# An antibody Fv against a Bacillaceae galectin

The target is a galectin from Bacillaceae, and the sequence used may be a single domain of the protein.

Target sequence: MLTEADAFRKDGFITVVLFGRLPTPCDEVVVLGYYPANEFGPARVFLREGRKPGMENMFCIQTLGKIWSINRIIPDRYSPIVEIYINDQLVREIRVIEFTELGFHNLH

Starting Fv: VH: EVQLVQSGAEVKKPGESLKISCKGSGYTSTPQSTGWVRQMPGKGLEWMGIIYTGAGFIRYSPSFQGQVTISADKSISTAYLQWSSLKASDTAMYYCARRGQSPRKRQTLLYWGQGTLVTVSS VL: QSVLTQPPSVSGAPGQRVTISCTGSSSNIGGGSAVHWYQQLPGTAPKLLIYGNNYRASGVPDRFSGSKSGTSASLAITGLQSEDEADYYCQSFIRSQFIWVFGGGTKLTVL

A model of the two together, with the target as the first chain:
């Protein structure tokens, strides 16, 4: 389950930071792919969340799984948002926050 | 399944304000984005802008930037198109539309409202 | 003044083949943007017809087909029928500006 998602652009690259918690200890999250904006949409990240390979039919302890975090960098100068898909479903739209060089100069 | 229902036709005078609505239903739990399209009498379709309610992001067509306000209320799955001061040239049919959900359809306008006819005349 | 240029009208007799062009530029169609097509029957909202250059939307007969080459796209209608009399719009997405653009529209008349 995705719990937090943030996106930032600097120098034509979007850093996407995702946090979540697995439904059970028998589950995992895997990054299937991530893409800049193209003919199919804005910048996108595709995840799979589900049972670990070999545990499809096993009884699983009825407790929450581990917290997970994912970091990815997408070369993208244009997309104002990032779409997050889990198991082929759109679950989150994230606004891309723009960093500027002026922020570093304001430390004077 | 997916349905977009727009508010009813409006007859207004120049200088009046107006806010029309587009309510969506039949969605499975996904973030929604709503686009607005103008069609002047006897003319073609013009994309006005889109709101990504999940991202809190609005993109206007350059032709409509500063001319209208797009907004939404996520709690009732409703998007709005608003004028502060109508002109006779705003007389048109206004459609709301939402994007397809599959990767190949994300840049389409797959679901359309029935349209809201706005007539502005003295 | 649309970014995408369509002929204002085309006509054909029942059973004929007609094509409707959609001409863009290197910043949209020529830059890899997909082209989508909509049919607007008189008095109705537009309906998605073709998406991703050449895929038919659900329920669209196979006599409708789309293609893209260079900076242009084309909608072809074979076996023309009277119910095909409608306005047709191409549409694309310009990722560098994050905008949707429609063609000017083409009125198809069936003789």
């Amino acid at each position: 389950m995705l719990t937090e998602a943030d996106a930032f652009r600097k120098d034509g690259f979007i850093t996407v930071v995702l946090f979540g918690r697995l439904p059970t200890p028998c589950d995992e999250v895997v990054v299937l792919g991530y893409y800049p904006a193209n003919e199919f949409g804005p910048a996108r990240v595709f995840l799979r969340e589900g049972r670990k390979p070999g545990m499809e039919n096993m009884f699983c302890i009825q407790t929450l799984g581990k917290i997970w975090s994912i970091n990815r960098i997408i070369p993208d100068r244009y997309s104002p948002i990032v779409e997050i898909y889990i198991n082929d479903q759109l679950v989150r739209e994230i606004r891309v926050i723009e960093f500027t060089e002026l922020g570093f100069h304001n430390l004077h | 399944e997916v349905q977009l229902v727009q508010s009813g036709a409006e007859v207004k005078k120049p200088g009046e304000s107006l806010k029309i609505s587009c309510k969506g239903s039949g969605y499975t739990s996904t973030p929604q984005s709503t686009g607005w399209v103008r069609q002047m009498p006897g003319k073609g379709l013009e994309w006005m802008g889109i709101i990504y309610t999940g991202a809190g992001f609005i993109r206007y067509s350059p032709s409509f930037q500063g001319q209208v306000t797009i907004s939404a209320d996520k709690s009732i799955s409703t998007a709005y198109l608003q004028w502060s001061s109508l002109k006779a040239s705003d007389t048109a049919m206004y459609y709301c539309a939402r994007r397809g959900q599959s990767p190949r359809k994300r840049q389409t306008l797959l679901y359309w409202g029935q349209g809201t006819l706005v007539t502005v005349s003295s | 003044q649309s970014v995408l240029t369509q002929p204002p009208s085309v006509s054909g007799a029942p059973g004929q083949r007609v094509t409707i062009s959609c001409t863009g530029s290197s910043s949209n169609i020529g830059g890899g943007s997909a082209v989508h097509w909509y049919q607007q029957l008189p008095g109705t909202a537009p309906k998605l017809l073709i998406y991703g250059n050449n895929y038919r939307a659900s329920g669209v007969p196979d006599r409708f087909s789309g293609s893209k080459s260079g900076t242009s796209a084309s909608l072809a209608i074979t076996g023309l029928q009277s119910e095909d009399e409608a306005d047709y719009y191409c549409q694309s997405f310009i990722r560098s500006q994050f905008i949707w653009v429609f063609g000017g529209g083409t009125k198809l008349t069936v003789l």

The site has a strand surface, which includes Ile81, Glu83, Tyr85 and Leu90 through Arg95, and a loop region around Ala37 to Pro42 and Tyr78 to Pro80. In the starting Fv, VH covers the strands and reaches the loops, while VL meets only the loops. Numbering is sequential along each chain and follows no antibody scheme.

Every structure and binding effect described here is a computational prediction, with no measurement behind it. Each step mutates the parent, meaning the best design so far, and is compared with it.

## CDR-L3 and accompanying VH positions

Step 1 pairs VH Q32N with VL S96D and is predicted to preserve the parent's affinity. VH position 32, in CDR-H1, only grazes target Glu93 as either Gln or Asn, and VL Asp96 rests against target Tyr78 as the serine does. VH Tyr52 loses its packing against target Glu93 at no evident net cost. The starting Fv remains the parent.

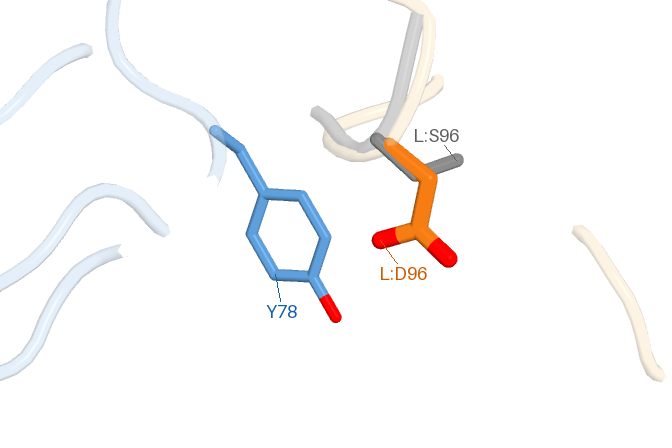
VL S96D beside target Tyr78, with the old side chain in gray, the new one in orange and target residues in blue. Here and below, any dashes link polar atoms that lie close in one sampled model; the description keeps to bonds found in a majority of the models.

Step 2 combines VH R106K with VL F98I, and the predicted effect on binding is strongly unfavorable. In the parent, VH Arg106 of CDR-H3 forms salt bridges with target Glu83 and Glu93 and a hydrogen bond with Tyr85, while VL Phe98 lies against target Pro42 and Pro80. The variant cannot be placed reliably on the target. This step cannot apportion the loss, and both mutations are dropped.

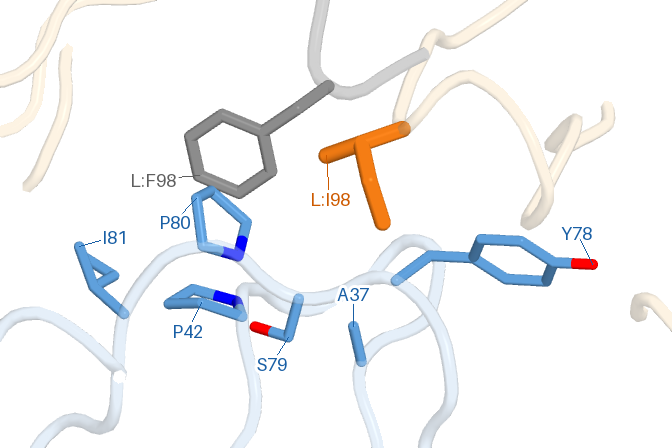
VL F98I with target Ala37, Pro42 and Tyr78 through Ile81.

Step 3 makes VL F98L alone, which is expected to bind far worse than the parent. No dependable binding geometry emerges, although leucine is also hydrophobic. Aromatic faces pack well against proline rings, so target Pro42 and Pro80 probably need a broad, flat partner that a branched side chain cannot supply. VL Phe98 stays.

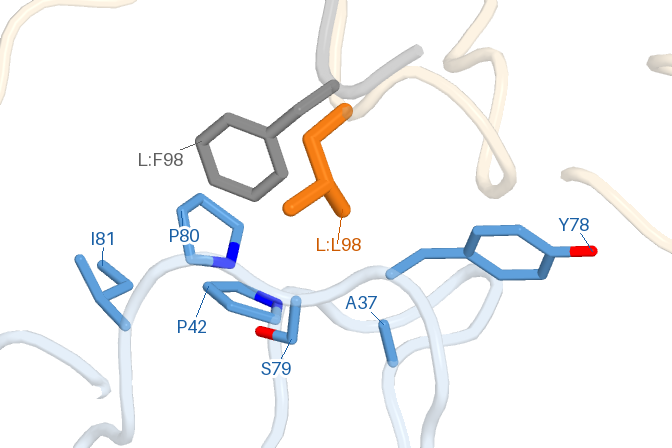
VL F98L among target Ala37, Pro42 and Tyr78 through Ile81.

## CDR-H2 and the strand surface

Once VH G54K is introduced in step 4, the Fv becomes a weaker binder in the prediction. VH Gly54 sits at the edge of contact with target Glu93, and a lysine might seem a natural partner for that acid, but the variant has no well-defined pose. The loop may lack room for a side chain here or need glycine's backbone freedom. The glycine is retained.

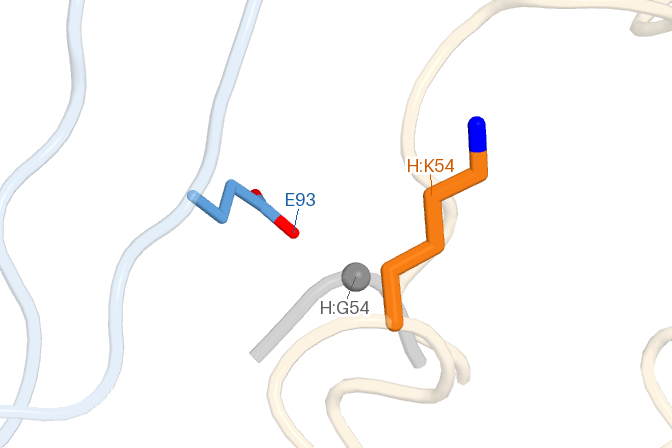
VH G54K near target Glu93.

Step 5, VH A55S, is predicted to enhance affinity over the parent. Alanine packs against target Glu93 and Arg95; serine keeps the Glu93 packing and makes backbone hydrogen bonds to both. A small residue that settles closely against the strand plausibly explains the gain. In CDR-H3, VH Arg106 replaces VH Gln107 against target Phe40, and VH Arg99 loses its salt bridge to target Glu93. This variant becomes the parent.

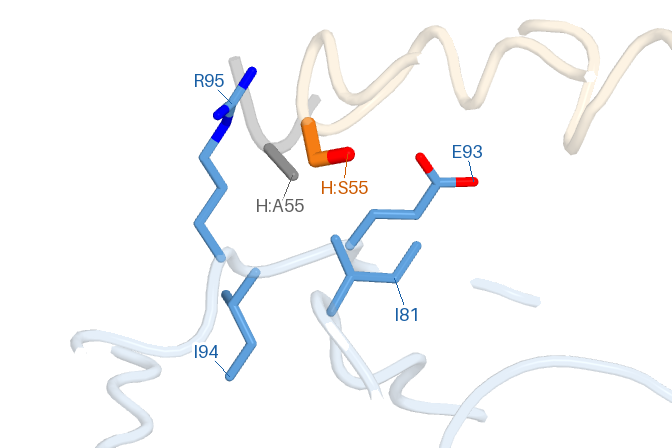
VH A55S with target Ile81, Glu93, Ile94 and Arg95.

For step 6, VH S55R, the computed effect is strongly unfavorable. Serine holds the loop against target Glu93 and Arg95, whereas the arginine variant finds no reliable placement. The long side chain probably crowds this close approach, and its charge may be unwelcome beside target Arg95. The parent keeps VH Ser55.

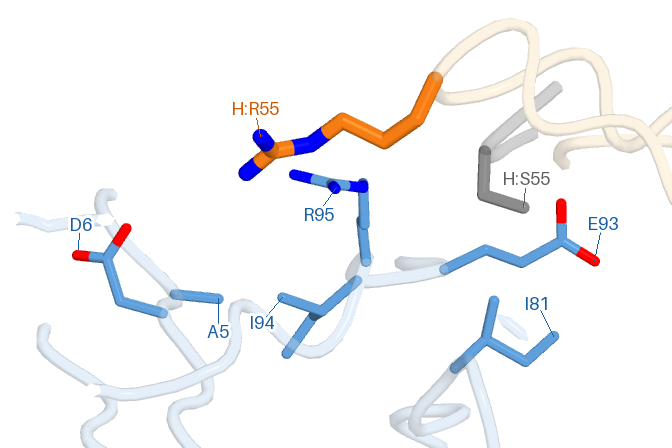
VH S55R with target Ala5, Asp6, Ile81 and Glu93 through Arg95.

Step 7 joins VH Y52N and VH F57Y, and is expected to bind worse than the parent. VH Tyr52 spans target Pro42, Ile81 and Glu93, but the shorter asparagine only brushes Glu93. VH Tyr57 keeps the phenylalanine's contacts with target Pro80 and Ile81 and loses Arg95. The Fv shifts, and although new contacts form elsewhere, VH Gly54 and Ser55 lose their backbone hydrogen bonds to target Glu93. Removing the ring at 52 is a plausible cause, though it is not tested alone. Neither mutation is kept.

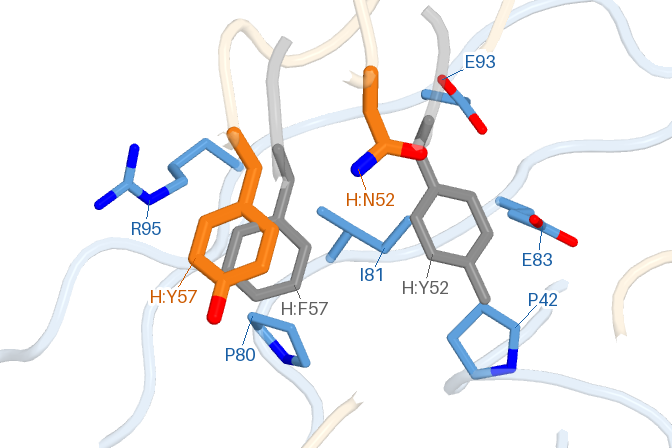
VH Y52N and F57Y with target Pro42, Pro80, Ile81, Glu83, Glu93 and Arg95.

With VH T53I, S55T and K105A in step 8, the Fv is modelled as a much weaker binder. In the parent, VH Thr53 lightly touches target Glu93, VH Ser55 bonds to the strand, and VH Lys105 in CDR-H3 has no lasting partner. The variant's pose is too uncertain to give new contacts. Extra bulk at 53 and 55 may distort CDR-H2, but no single mutation can be blamed, and all three are set aside.

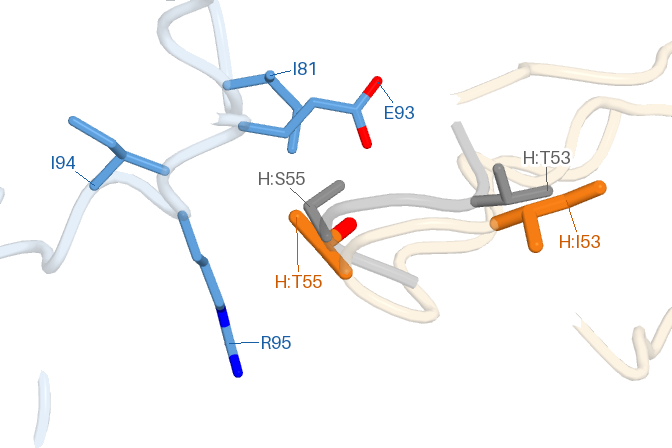
VH T53I and S55T beside target Ile81 and Glu93 through Arg95.

## CDR-H3 between Phe40 and Glu83

Step 9, VH R99M, is predicted to reduce affinity compared with the parent. The arginine donates a hydrogen bond to the backbone of target Phe40 and forms a salt bridge with Glu83; methionine makes no persistent contact. VH Arg106 picks up salt bridges to target Glu83 and Glu93, and VH Pro103 gains a backbone hydrogen bond to target Arg44, without making up the loss. This suggests that the acidic patch favors a positive charge at 99, and the arginine stays.

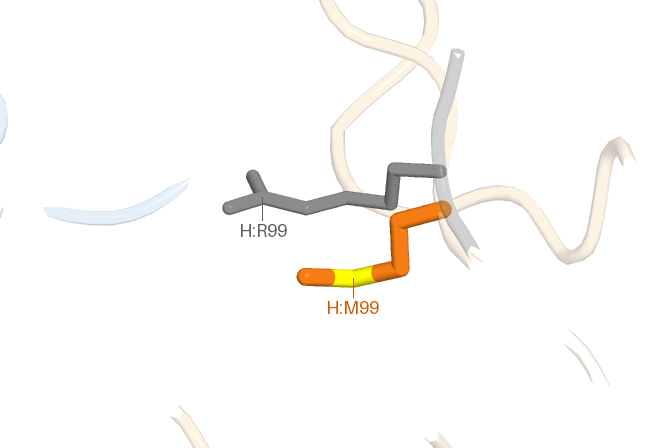
VH R99M, with the old binder laid onto the new pose and no target residue close enough to draw.

The prediction for step 10, VH R106T, is unfavorable. In this parent the arginine lies against target Phe40, and its starting salt bridges are not evident. Threonine instead forms a hydrogen bond to the Phe40 backbone, while VH Pro103 and Gln107 gain packing against target Phe46 and Phe40, respectively. These contacts do not readily explain the loss, though arginine's reach or charge may matter. The mutation is dropped.

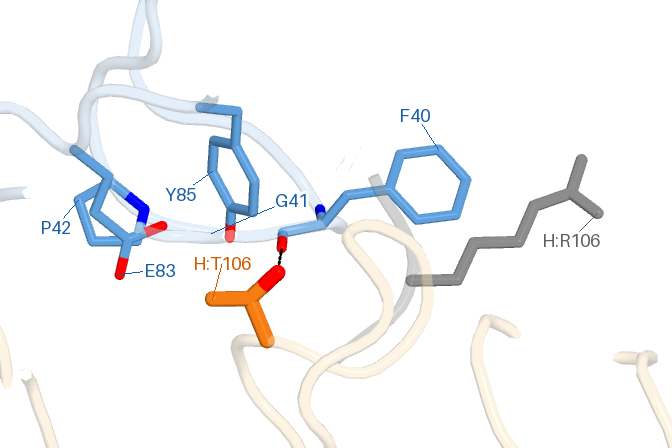
VH R106T with target Phe40, Gly41, Pro42, Glu83 and Tyr85, the old binder laid onto the new pose.

## VL and the target loops

Step 11 brings together VH K105L, VL F93Q and VL S96W, and is expected to bind far worse than the parent. VL Phe93 covers target Ala37, Asn38 and Glu39, and glutamine holds none of these contacts. VL Trp96 still meets target Tyr78, and VH position 105 has no steady partner either way. The pose moves, gaining CDR-H3 salt bridges but losing packing at VH Ser55 and Arg106. Either the missing ring at 93 or the added bulk at 96 could be responsible. The parent is unchanged.

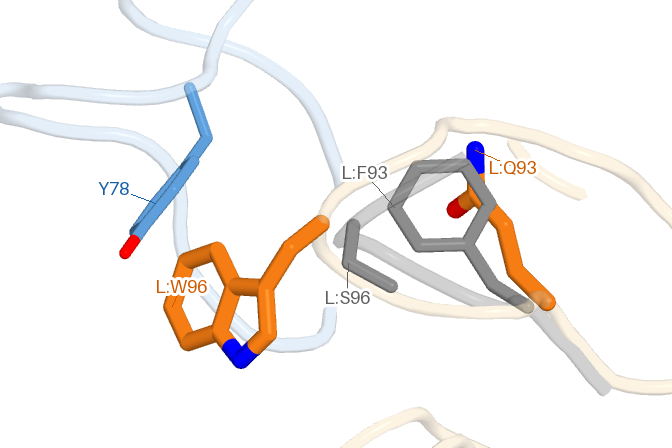
VL F93Q and S96W with target Tyr78, the old binder laid onto the new pose.

Once VL Y51Q and VL F98W are introduced in step 12, the Fv is predicted to be a tighter binder. In the parent, VL Phe98 contacts target Ala37, Pro42, Ser79 and Pro80; tryptophan keeps these and extends to Tyr78. At VL framework position 51, tyrosine's packing against target Phe40 dwindles to a light touch from glutamine. The larger aromatic face at 98 is the likelier source of the gain, but it is not isolated. Both mutations are carried forward.

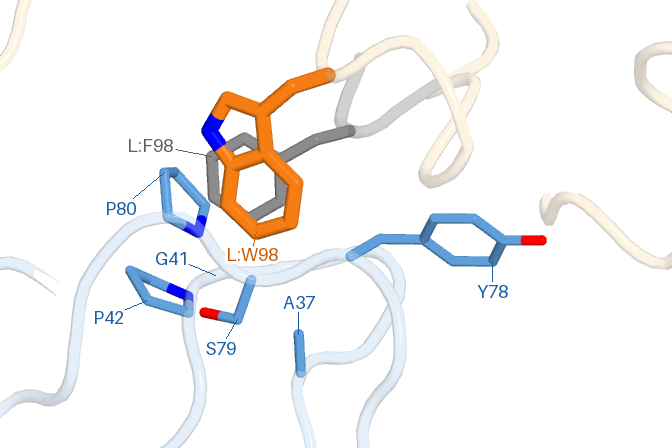
VL F98W with target Ala37, Gly41, Pro42 and Tyr78 through Pro80.

## Where the strands and loops meet

Step 13 combines VH S55A, F57V and K105M, and is predicted to enhance affinity over the parent. VH Ala55 retains a backbone hydrogen bond to target Glu93 and nestles against Ile81, Glu93, Ile94 and Arg95. VH Val57 reaches target Pro80, Ile81 and Arg95 just as phenylalanine does, and VH Met105 grazes target Phe40 where lysine has no stable contact. VH Arg59 gains packing against target Pro80, while VH Tyr52 leaves target Pro42 and VH Arg104 loses a salt bridge to target Asp88.

Since serine outranks alanine in step 5, either the preference at 55 depends on its neighbors or the other mutations outweigh a cost there. All three pass into the new parent.

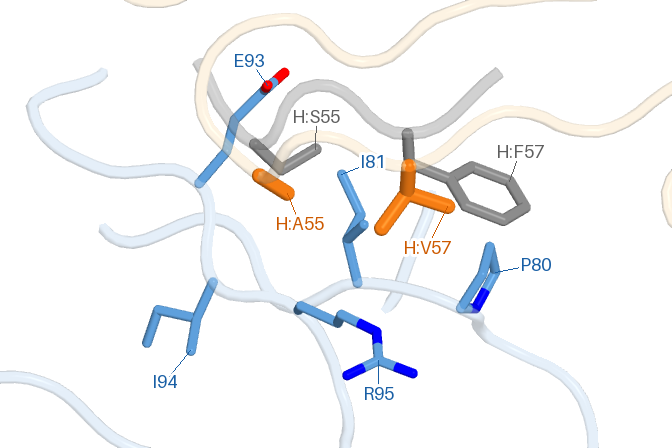
VH S55A and F57V with target Pro80, Ile81 and Glu93 through Arg95.

Step 14 pairs VH T53D with VL W98L, and the computed result is strongly unfavorable. Where VH Thr53 only brushes target Glu93, aspartate puts one negative charge beside another. VL Leu98 keeps target Ser79 and Pro80 but gives up Ala37, Pro42 and Tyr78, and VL Arg95 also loses target Tyr78. Repulsion and lost packing may both contribute, the latter in keeping with step 3. Neither mutation is retained.

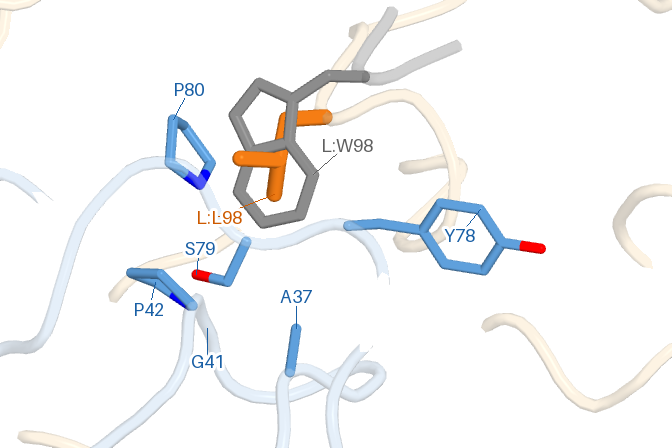
VL W98L with target Ala37, Gly41, Pro42 and Tyr78 through Pro80.

Step 15, VH R99K, is expected to bind about as well as the parent. Lysine makes only glancing contact with target Pro42, without arginine's bond to the Phe40 backbone or its salt bridge to Glu83. Set beside the loss with methionine, this suggests that positive charge near the acidic patch matters more than those particular bonds. The parent keeps VH Arg99.

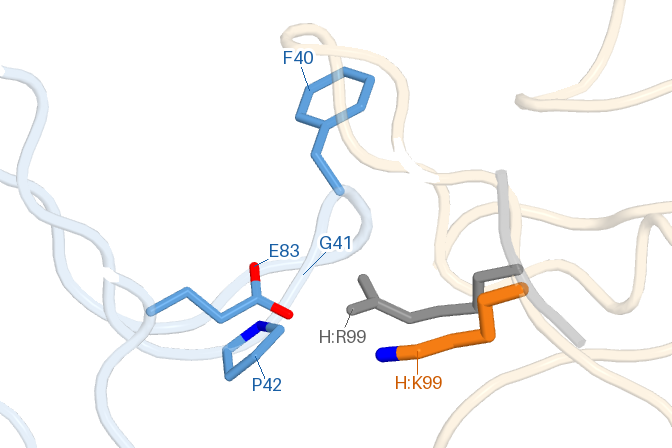
VH R99K with target Phe40, Gly41, Pro42 and Glu83.

With VL S96E in step 16, the modelled Fv is neither a tighter nor a weaker binder. Glutamate lies against target Tyr78 as serine does, and gains no charged partner. As with aspartate in step 1, the position appears to accept an acid without benefiting from it. VL Ser96 stays.

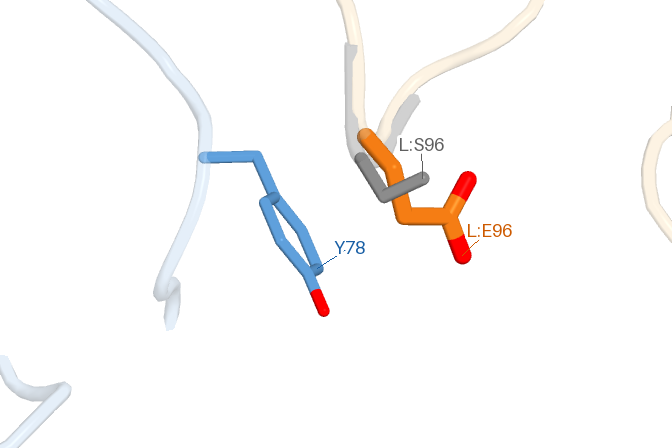
VL S96E beside target Tyr78.

## The interface as a whole

The best design is the step 13 variant, which is predicted to bind far better than the starting Fv. It differs from the start by VH F57V and K105M and by VL Y51Q and F98W, with VH position 55 back at alanine.

Final Fv: VH: EVQLVQSGAEVKKPGESLKISCKGSGYTSTPQSTGWVRQMPGKGLEWMGIIYTGAGVIRYSPSFQGQVTISADKSISTAYLQWSSLKASDTAMYYCARRGQSPRMRQTLLYWGQGTLVTVSS VL: QSVLTQPPSVSGAPGQRVTISCTGSSSNIGGGSAVHWYQQLPGTAPKLLIQGNNYRASGVPDRFSGSKSGTSASLAITGLQSEDEADYYCQSFIRSQWIWVFGGGTKLTVL

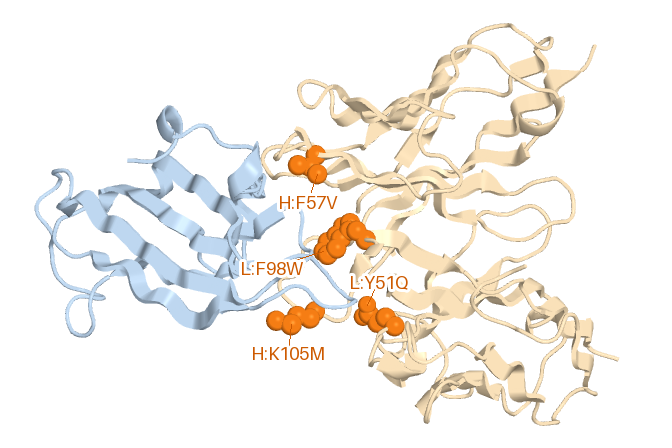
The final complex, with the target in pale blue, the binder in pale orange and the side chains that differ from the start as orange spheres.

At the target loops, the predictions favor a large aromatic at VL position 98, lying against target Pro42 and Pro80. The best design has tryptophan there, and leucine is costly even as a lone mutation. VL position 96 accepts serine or an acid. Keeping VL Phe93 and avoiding tryptophan at 96 is prudent, though the evidence comes from one combined step.

On the strands, the predictions favor a compact CDR-H2 that makes backbone hydrogen bonds to target Glu93, with glycine at VH 54 and alanine or serine at 55. VH Tyr52 and a hydrophobic residue at 57 cover target Ile81, while VH Pro31, which is never varied, lies along target Leu90 to Glu93. Long basic side chains at VH 54 and 55 fare poorly despite the nearby acid, and aspartate at 53 is suspect.

Positive charge is better placed in CDR-H3, where the predictions favor arginine or lysine at VH 99, near target Glu83, and arginine over threonine at VH 106, against target Phe40.